The target was FcbC, a predicted thioesterase from Brachyspira: MAHVNKTEIRVIYADTDQMGVVYHSNYLRYFEIGRTELLRELGISYKDMEEKYDIMLPVKEAFVDYKISIRYDDVIVVYTSVEKLKNVSLKLKYEIRSKEDEKILYSTGYTLHPFVNKKGQIVKPDEYLYNIMAKGK

The starting design was a 65-residue minibinder: GKLKLVSKKDIEVDDAKYKVEVEKTPNGFAQKVSGDKDIDFTDRLKDNILYVTVNGKKEVALKLQ

This is the structural model for those sequences.
């Protein structure tokens, strides 16, 4: 079974429109929080990945299915897992659910990330870093 | 399985190419953005039209269907 990181977020006014509904672009920010927390849990911060291993994770593809509106002061849980790890790319899967009632599914989605160095080249990460990410499979 | 995404726009921002795809779903909508470079996007929904701004520069309009 894939490892699933669970990250809790309380929705604030800054995330929402005048009616208290979360702007859809903030769903990508919630995904980012989830994936950085997943990687940290597996053993690597984004900062160290970039600074020590020269690996960036740009978003080449992002998919979001907006099922139920998220609103101000909701407490959400972002479920993040490794969907696919290839030699030169990482695909992450996301679900966003209510903390109060996990049957409430606000959103699902995925992001696709090539491994890219500072020179902009697609590369295979160092074996140590690759094995950290592989723990999530 | 991938969703079937029915409304599509190709755009170019600073020589990078992007594709925005959207589809109305029973309970809301689904959106995919893909491109040559790192992706950040914002959107707003008005009258069943999704207005998507890619990387803060170019806005496209897609009808939810």
């Amino acid at each position: 079974m894939a490892h699933v990181n669970k990250t809790e977020i309380r929705v604030i006014y800054a995330d929402t429109d005048q009616m208290g509904v979360v702007y859809h672009s903030n769903y990508l920010r919630y995904f980012e929080i989830g994936r950085t927390e997943l990687l940290r849990e597996l053993g690597i911060s984004y900062k160290d990945m970039e600074e020590k291993y020269d690996i960036m994770l740009p978003v080449k593809e992002a998919f979001v299915d907006y099922k139920i509106s998220i609103r101000y002061d909701d407490v959400i849980v972002v479920y993040t897992s490794v969907e696919k790890l290839k030699n030169v790319s990482l695909k992450l899967k996301y679900e966003i659910r209510s903390k109060e009632d996990e049957k409430i599914l606000y959103s699902t989605g995925y992001t696709l990330h090539p491994f890219v160095n500072k020179k902009g080249q697609i590369v295979k990460p160092d074996e140590y870093l690759y094995n950290i990410m592989a723990k999530g499979k | 399985g991938k969703l079937k995404l029915v409304s599509k726009k190709d755009i170019e921002v600073d020589d990078a190419k992007y594709k925005v795809e959207v589809e109305k779903t029973p309970n809301g909508f689904a959106q995919k953005v893909s491109g040559d470079k790192d992706i950040d996007f914002t959107d707003r929904l008005k009258d069943n039209i999704l207005y998507v701004t890619v990387n803060g520069k170019k806005e496209v309009a897609l009808k939810l269907q």

The site combined a target strand, K60 to Y66, with the preceding loop residues P58 and V59 and a helical patch of H24, S25 and L28. The binder's third strand paired with the target strand through backbone hydrogen bonds from F29, Q31, V33 and G35. Binder residues D38 and I39 met the target loop, while F41, T42 and D43, on the fourth strand, faced the helical patch.

All structures and outcomes here came from computational prediction, and binding was never measured. Each candidate was built on the best design so far, called the template, and compared with it.

## Candidate 1: positions 38 and 42

Mutating D to Y at position 38 and T to S at position 42 was predicted to be damaging. In the binder's loop, D38 had rested against target P58 and hydrogen-bonded to the backbone of V59, whereas tyrosine only grazed V59. Serine, lacking threonine's methyl group, kept little of the packing against target S25. Either loss could have been responsible, and the starting design remained the template.

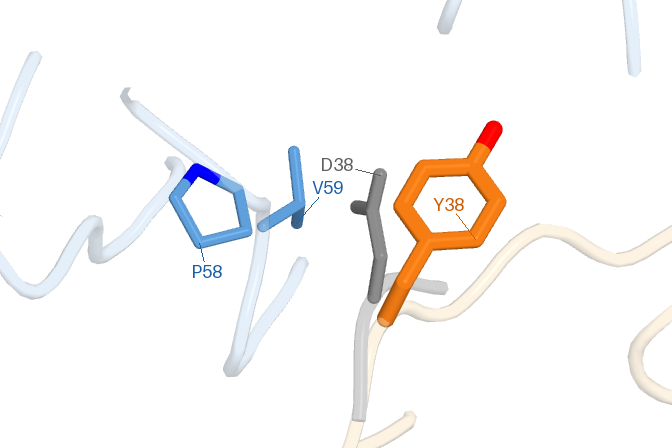
D to Y at position 38 beside target P58 and V59, with the old side chain in gray, the new one in orange and target residues in blue. Each close-up shows one of several predicted models, with close polar atoms joined by dashes; some don't hold up in repeat predictions, and the text doesn't count them.

## Candidate 2: positions 31 and 41

With Q to M at position 31 and F to L at position 41, predicted affinity fell sharply. Binder Q31 had paired with the backbone of target V64 and hydrogen-bonded to Y66, while binder F41 had leaned on target L28. The mutant could not be placed reliably on the target, so its contacts offered no explanation.

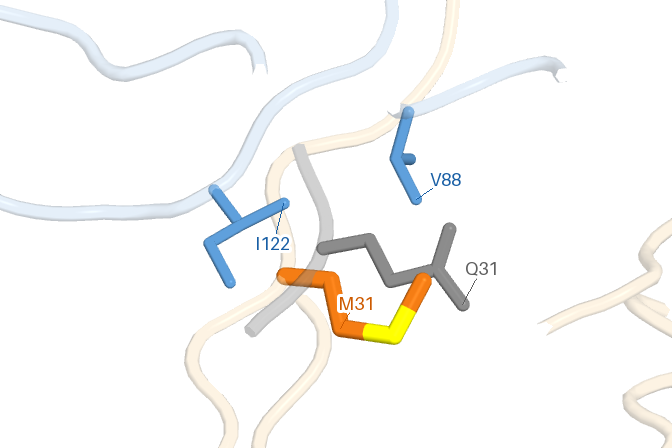
Q to M at position 31, with the old binder superimposed on the new pose and target V88 and I122 drawn.

## Candidate 3: positions 31 and 41

The pairing of Q to A at position 31 with F to P at position 41 was predicted to be severely damaging. Again, no dependable binding geometry emerged. Proline lacks a backbone NH and fits poorly in most strands, so it may have disturbed the binder's fourth strand, though its effect could not be separated from alanine's.

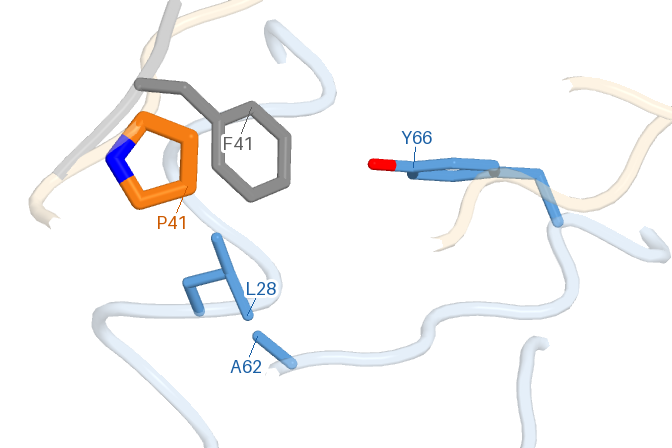
F to P at position 41, shown with target L28, A62 and Y66.

## Candidate 4: positions 31 and 40

Predicted affinity rose substantially with Q to V at position 31 and D to N at position 40. Binder V31 gave up the hydrogen bond to target Y66 but kept the backbone pairing with V64. N40 just brushed target L28, where aspartate had made no lasting contact.

The neighbours changed too: binder F41 now reached target A62 and V64 as well as L28, and binder T42 hydrogen-bonded to the backbone of target S25. Valine is compact and favors strands, so it plausibly steadied the pairing and left room for the phenyl ring. Both mutations entered the template, their individual shares unresolved by this comparison.

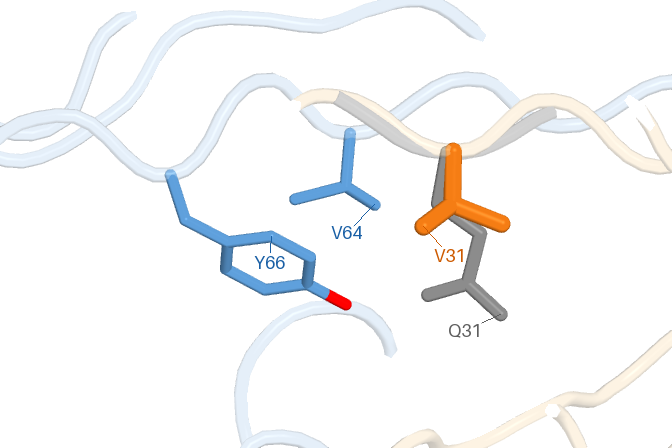
Q to V at position 31, near target V64 and Y66.

## Candidate 5: positions 29 and 41

Changing F to I at position 29 and F to Y at position 41 was predicted to be highly damaging. Binder I29 preserved the packing against target H24 and Y66 and the backbone pairing with Y66. Y41 still touched target L28 and gained a hydrogen bond to Y66, but lost A62 and V64. The bond from binder T42 to target S25 also disappeared. A hydroxyl may have suited this nonpolar patch poorly, although the smaller side chain at 29 could also have contributed.

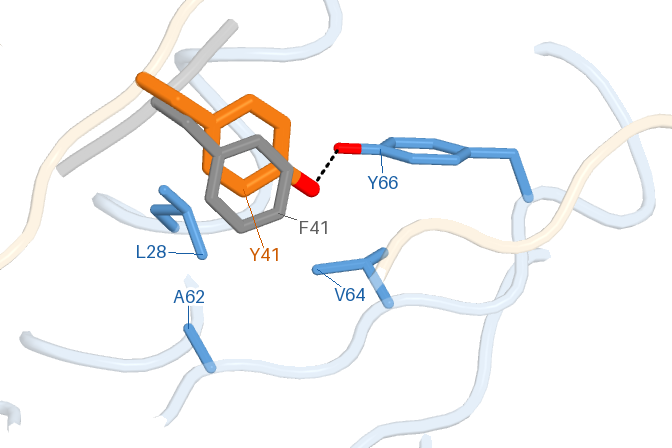
F to Y at position 41, among target L28, A62, V64 and Y66.

## Candidate 6: positions 29 and 39

After F to H at position 29 and I to Y at position 39, predicted affinity fell steeply. In the template, F29 had covered target H24 and Y66, and I39 had nestled against target V59 and K60. One replacement was more polar and the other bulkier, but the mutant's placement was too uncertain to show which mattered.

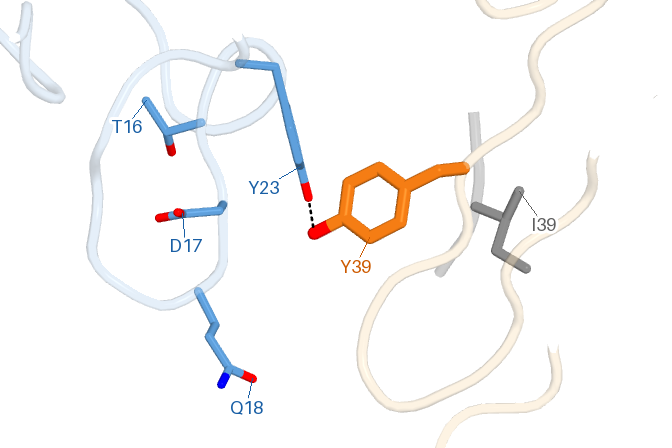
I to Y at position 39, with the old binder overlaid on the new pose and target T16, D17, Q18 and Y23 drawn.

## Candidate 7: positions 31 and 43

Together, V to A at position 31 and D to S at position 43 were predicted to be very damaging. Binder D43 had both packed against and hydrogen-bonded to target H24 and Y66, whereas the shorter serine kept only the bond to H24. A31 still paired with target V64. Lost reach at 43 and alanine's weaker preference for strands were both reasonable explanations.

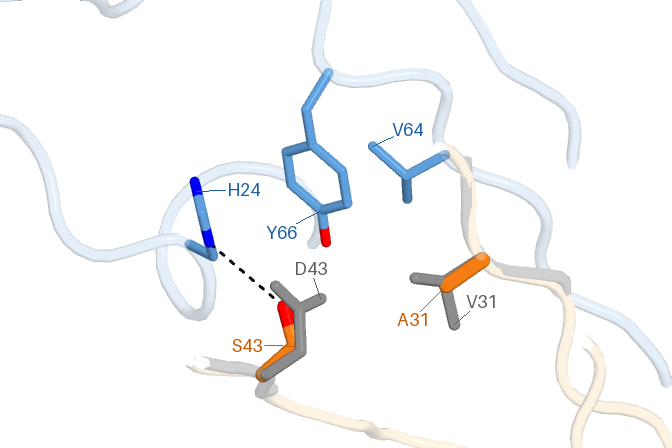
V to A at position 31 and D to S at position 43, with target H24, V64 and Y66.

## Candidate 8: positions 38 and 43

The mutations D to N at position 38 and D to F at position 43 brought a large fall in predicted affinity. The aspartates had engaged opposite ends of the site, D38 at target P58 and V59, and D43 at target H24 and Y66. A phenyl ring cannot replace a carboxylate's hydrogen bonds, but without a trustworthy model of the complex, that remained only a possible cause.

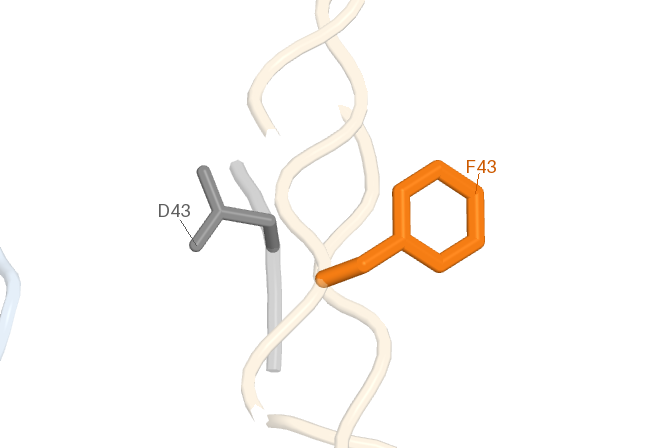
D to F at position 43, with the old binder superimposed on the new pose and no target residue near enough to draw.

## Candidate 9: positions 27 and 41

Introducing N to K at position 27 and F to P at position 41 was predicted to be strongly damaging. Binder N27 had only skimmed target Y66 and K67, and lysine kept just the faint contact with K67. P41 retained target L28 but lost A62 and V64, while binder T42 lost its bond to target S25. Binder I39 picked up target E61, yet this apparently did not compensate.

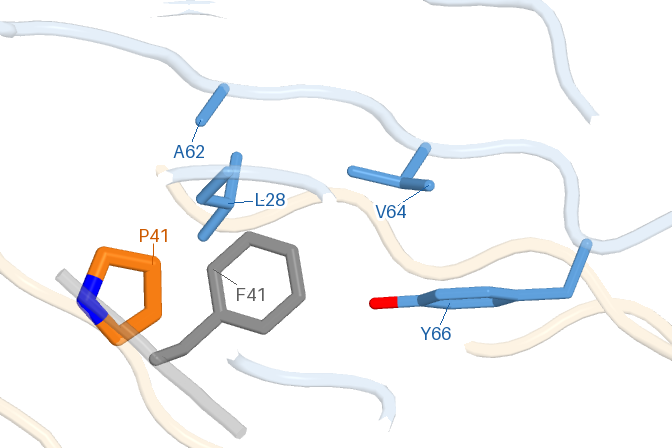
F to P at position 41, beside target L28, A62, V64 and Y66.

## Candidate 10: positions 40 and 63

The combination of N to D at position 40 and K to S at position 63 was predicted to be tolerated, with little change either way. Binder residue 40 still brushed target L28, and binder residue 63 made no lasting contact in either form. Since aspartate returned without evident cost, the gain in candidate 4 probably came from V31. The template kept N40 and K63.

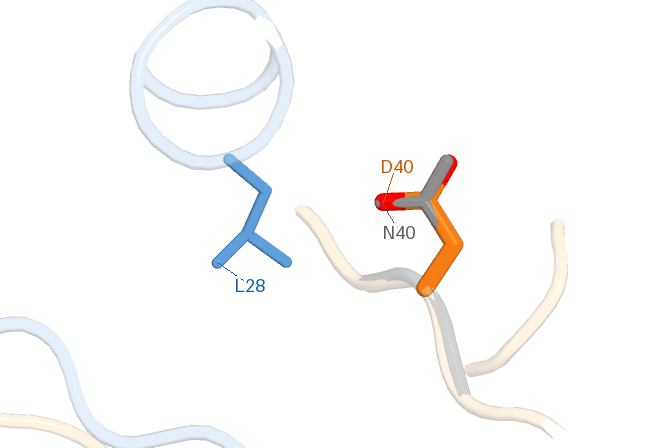
N to D at position 40, next to target L28.

## Candidate 11: positions 41 and 43

Predicted affinity fell markedly with F to A at position 41 and D to N at position 43. Alanine made only glancing contact with target S25 and L28, leaving behind the ring's contacts with A62 and V64. N43 kept the hydrogen bonds to target H24 and Y66 but no longer packed against Y66. A salt bridge appeared between binder K32 and target E61, seemingly a poor exchange for the lost packing.

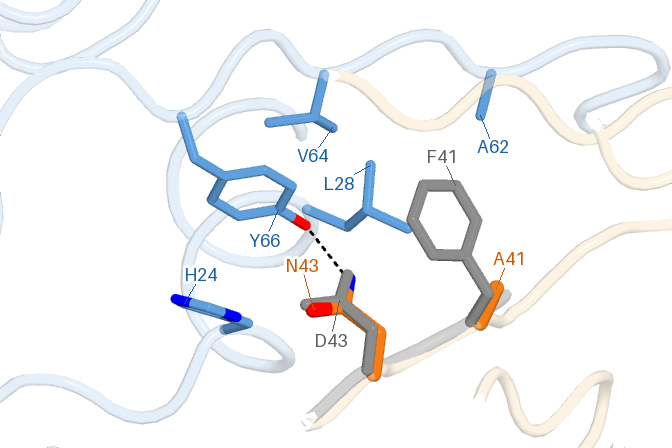
F to A at position 41 and D to N at position 43, with target H24, L28, A62, V64 and Y66.

## Candidate 12: positions 30 and 33

Mutating A to R at position 30 and V to M at position 33 was predicted to be severely damaging. R30 kept alanine's contacts with target F63 and D65 and formed a salt bridge with D65, but brought its positive charge close to target K67. M33 maintained the backbone pairing with target A62, and binder K32 and I39 gained interactions with target E61.

Meanwhile, binder F41 lost target A62 and V64, and binder T42 lost its bond to target S25. The longer side chains may have displaced the fourth strand, a reminder to look beyond the mutated residues.

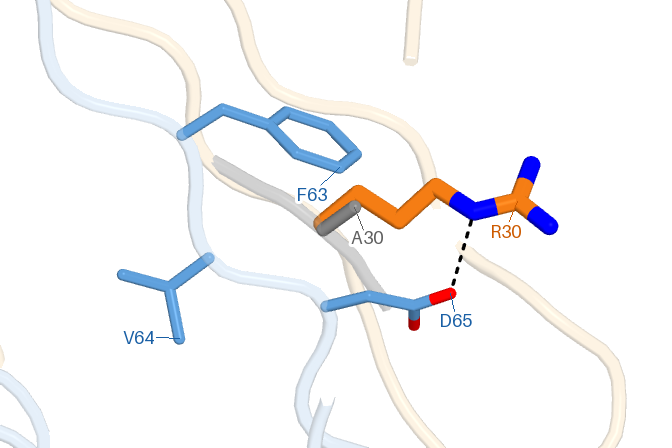
A to R at position 30, alongside target F63, V64 and D65.

## Candidate 13: positions 23 and 39

Changing E to F at position 23 and I to V at position 39 was predicted to be advantageous. On the binder's second strand, E23 had made no persistent contact, whereas phenylalanine settled against target F63, joining binder L3, A30 and K32 around that ring. V39 preserved the backbone bond to target V59 and the packing against V59 and K60. The added aromatic contact was a plausible source of the gain, but neither mutation was tested alone. Both were carried into the template.

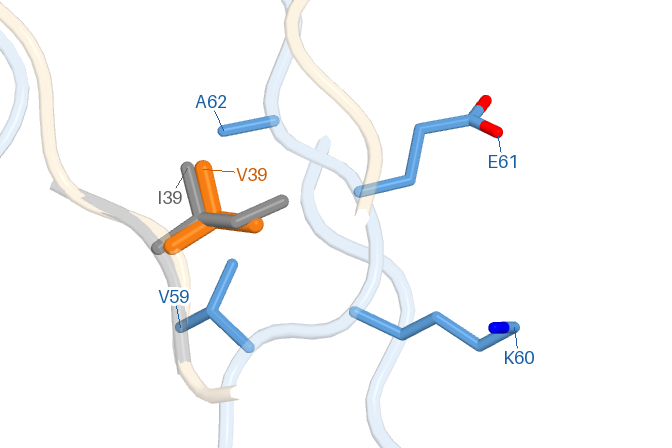
I to V at position 39, with target V59, K60, E61 and A62.

## Candidate 14: positions 31 and 41

With V to A at position 31 and F to L at position 41, predicted affinity fell far below the template's. A31 held the backbone pairing with target V64, but L41 reached only L28, losing A62 and V64. Further along the binder strand, T42 lost its bond to target S25 and D43 its packing against target Y66. New bonds from D43 to the backbone of target H24 and S25, and contact between binder L45 and target H24, suggested a shift toward the helix that did not repay those losses.

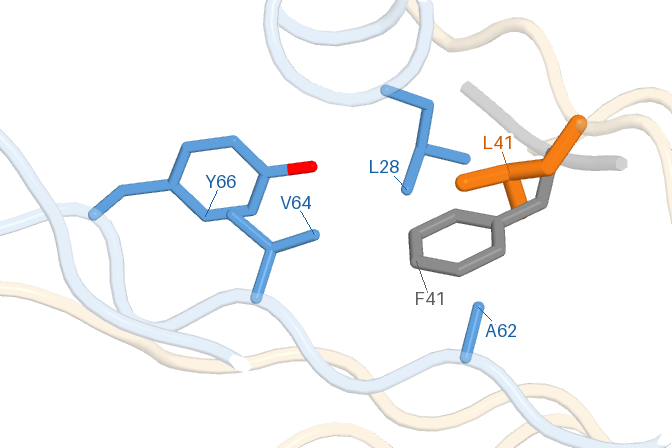
F to L at position 41, among target L28, A62, V64 and Y66.

## Candidate 15: positions 4 and 40

Predicted affinity was essentially unchanged by K to R at position 4 and N to D at position 40. Neither side chain at binder position 4 engaged the target consistently, and D40 touched target L28 as lightly as asparagine had. Both positions appeared peripheral, and the template was retained.

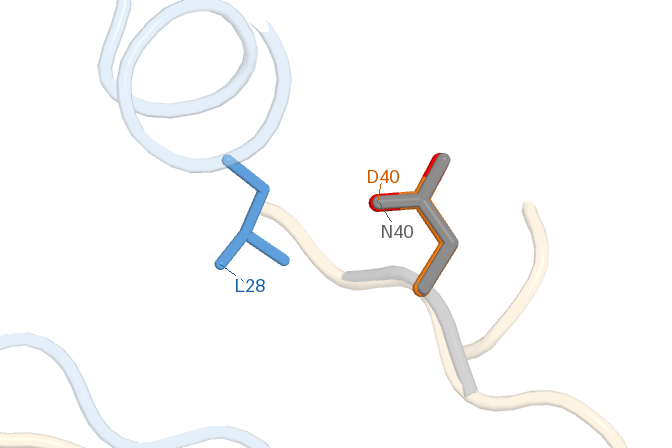
N to D at position 40, near target L28.

## Candidate 16: positions 29 and 31

The mutations F to E at position 29 and V to S at position 31 were predicted to be damaging. Backbone pairing with target Y66 and V64 survived, and binder D43 added a backbone hydrogen bond to target H24. Glutamate, however, lost the ring's packing against target H24 and Y66, and serine is more polar and less suited to strands than valine. Either change might have explained the decline.

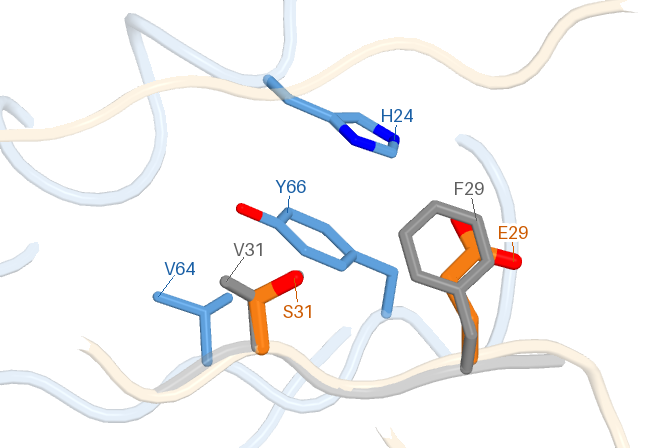
F to E at position 29 and V to S at position 31, with target H24, V64 and Y66.

## The resulting design

Candidate 13 was the best overall, with predicted affinity far above the start and a confidently modelled interface. It carried E to F at position 23, Q to V at position 31, I to V at position 39 and D to N at position 40.

Its sequence was: GKLKLVSKKDIEVDDAKYKVEVFKTPNGFAVKVSGDKDVNFTDRLKDNILYVTVNGKKEVALKLQ

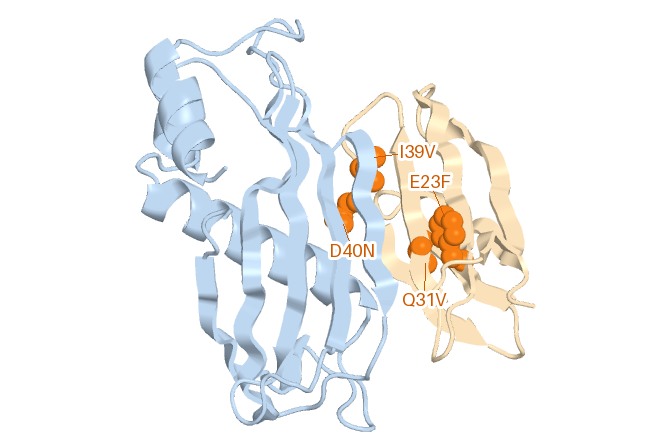
The final complex, with the target in pale blue, the binder in pale orange and side chains that differ from the start as orange spheres.

## What the predictions favored

The predictions favored a binder strand paired with target K60 to Y66 through positions 29, 31, 33 and 35, with compact side chains at A30, V31 and V33. Beside it, they favored phenylalanine at binder position 41, spanning target L28, A62 and V64. Every candidate with leucine, tyrosine, alanine or proline there fared much worse, although each also carried a second mutation.

Around this core, the preferred binder placed F29 against target H24 and Y66, F23 against target F63, and a small branched residue at 39 against target V59 and K60. Polar side chains held the edges: D38 at the backbone of target V59, T42 at target S25, and D43 at target H24 and Y66. Binder positions 4, 40 and 63 accepted the substitutions tried.

The predictions argued against polar replacements for F29, long side chains at 30 and 33 together, and changes that gave up the contacts of D38 or D43. Above all, they disfavored pulling binder F41 away from target A62 and V64, even when a new hydrogen bond or salt bridge came in return.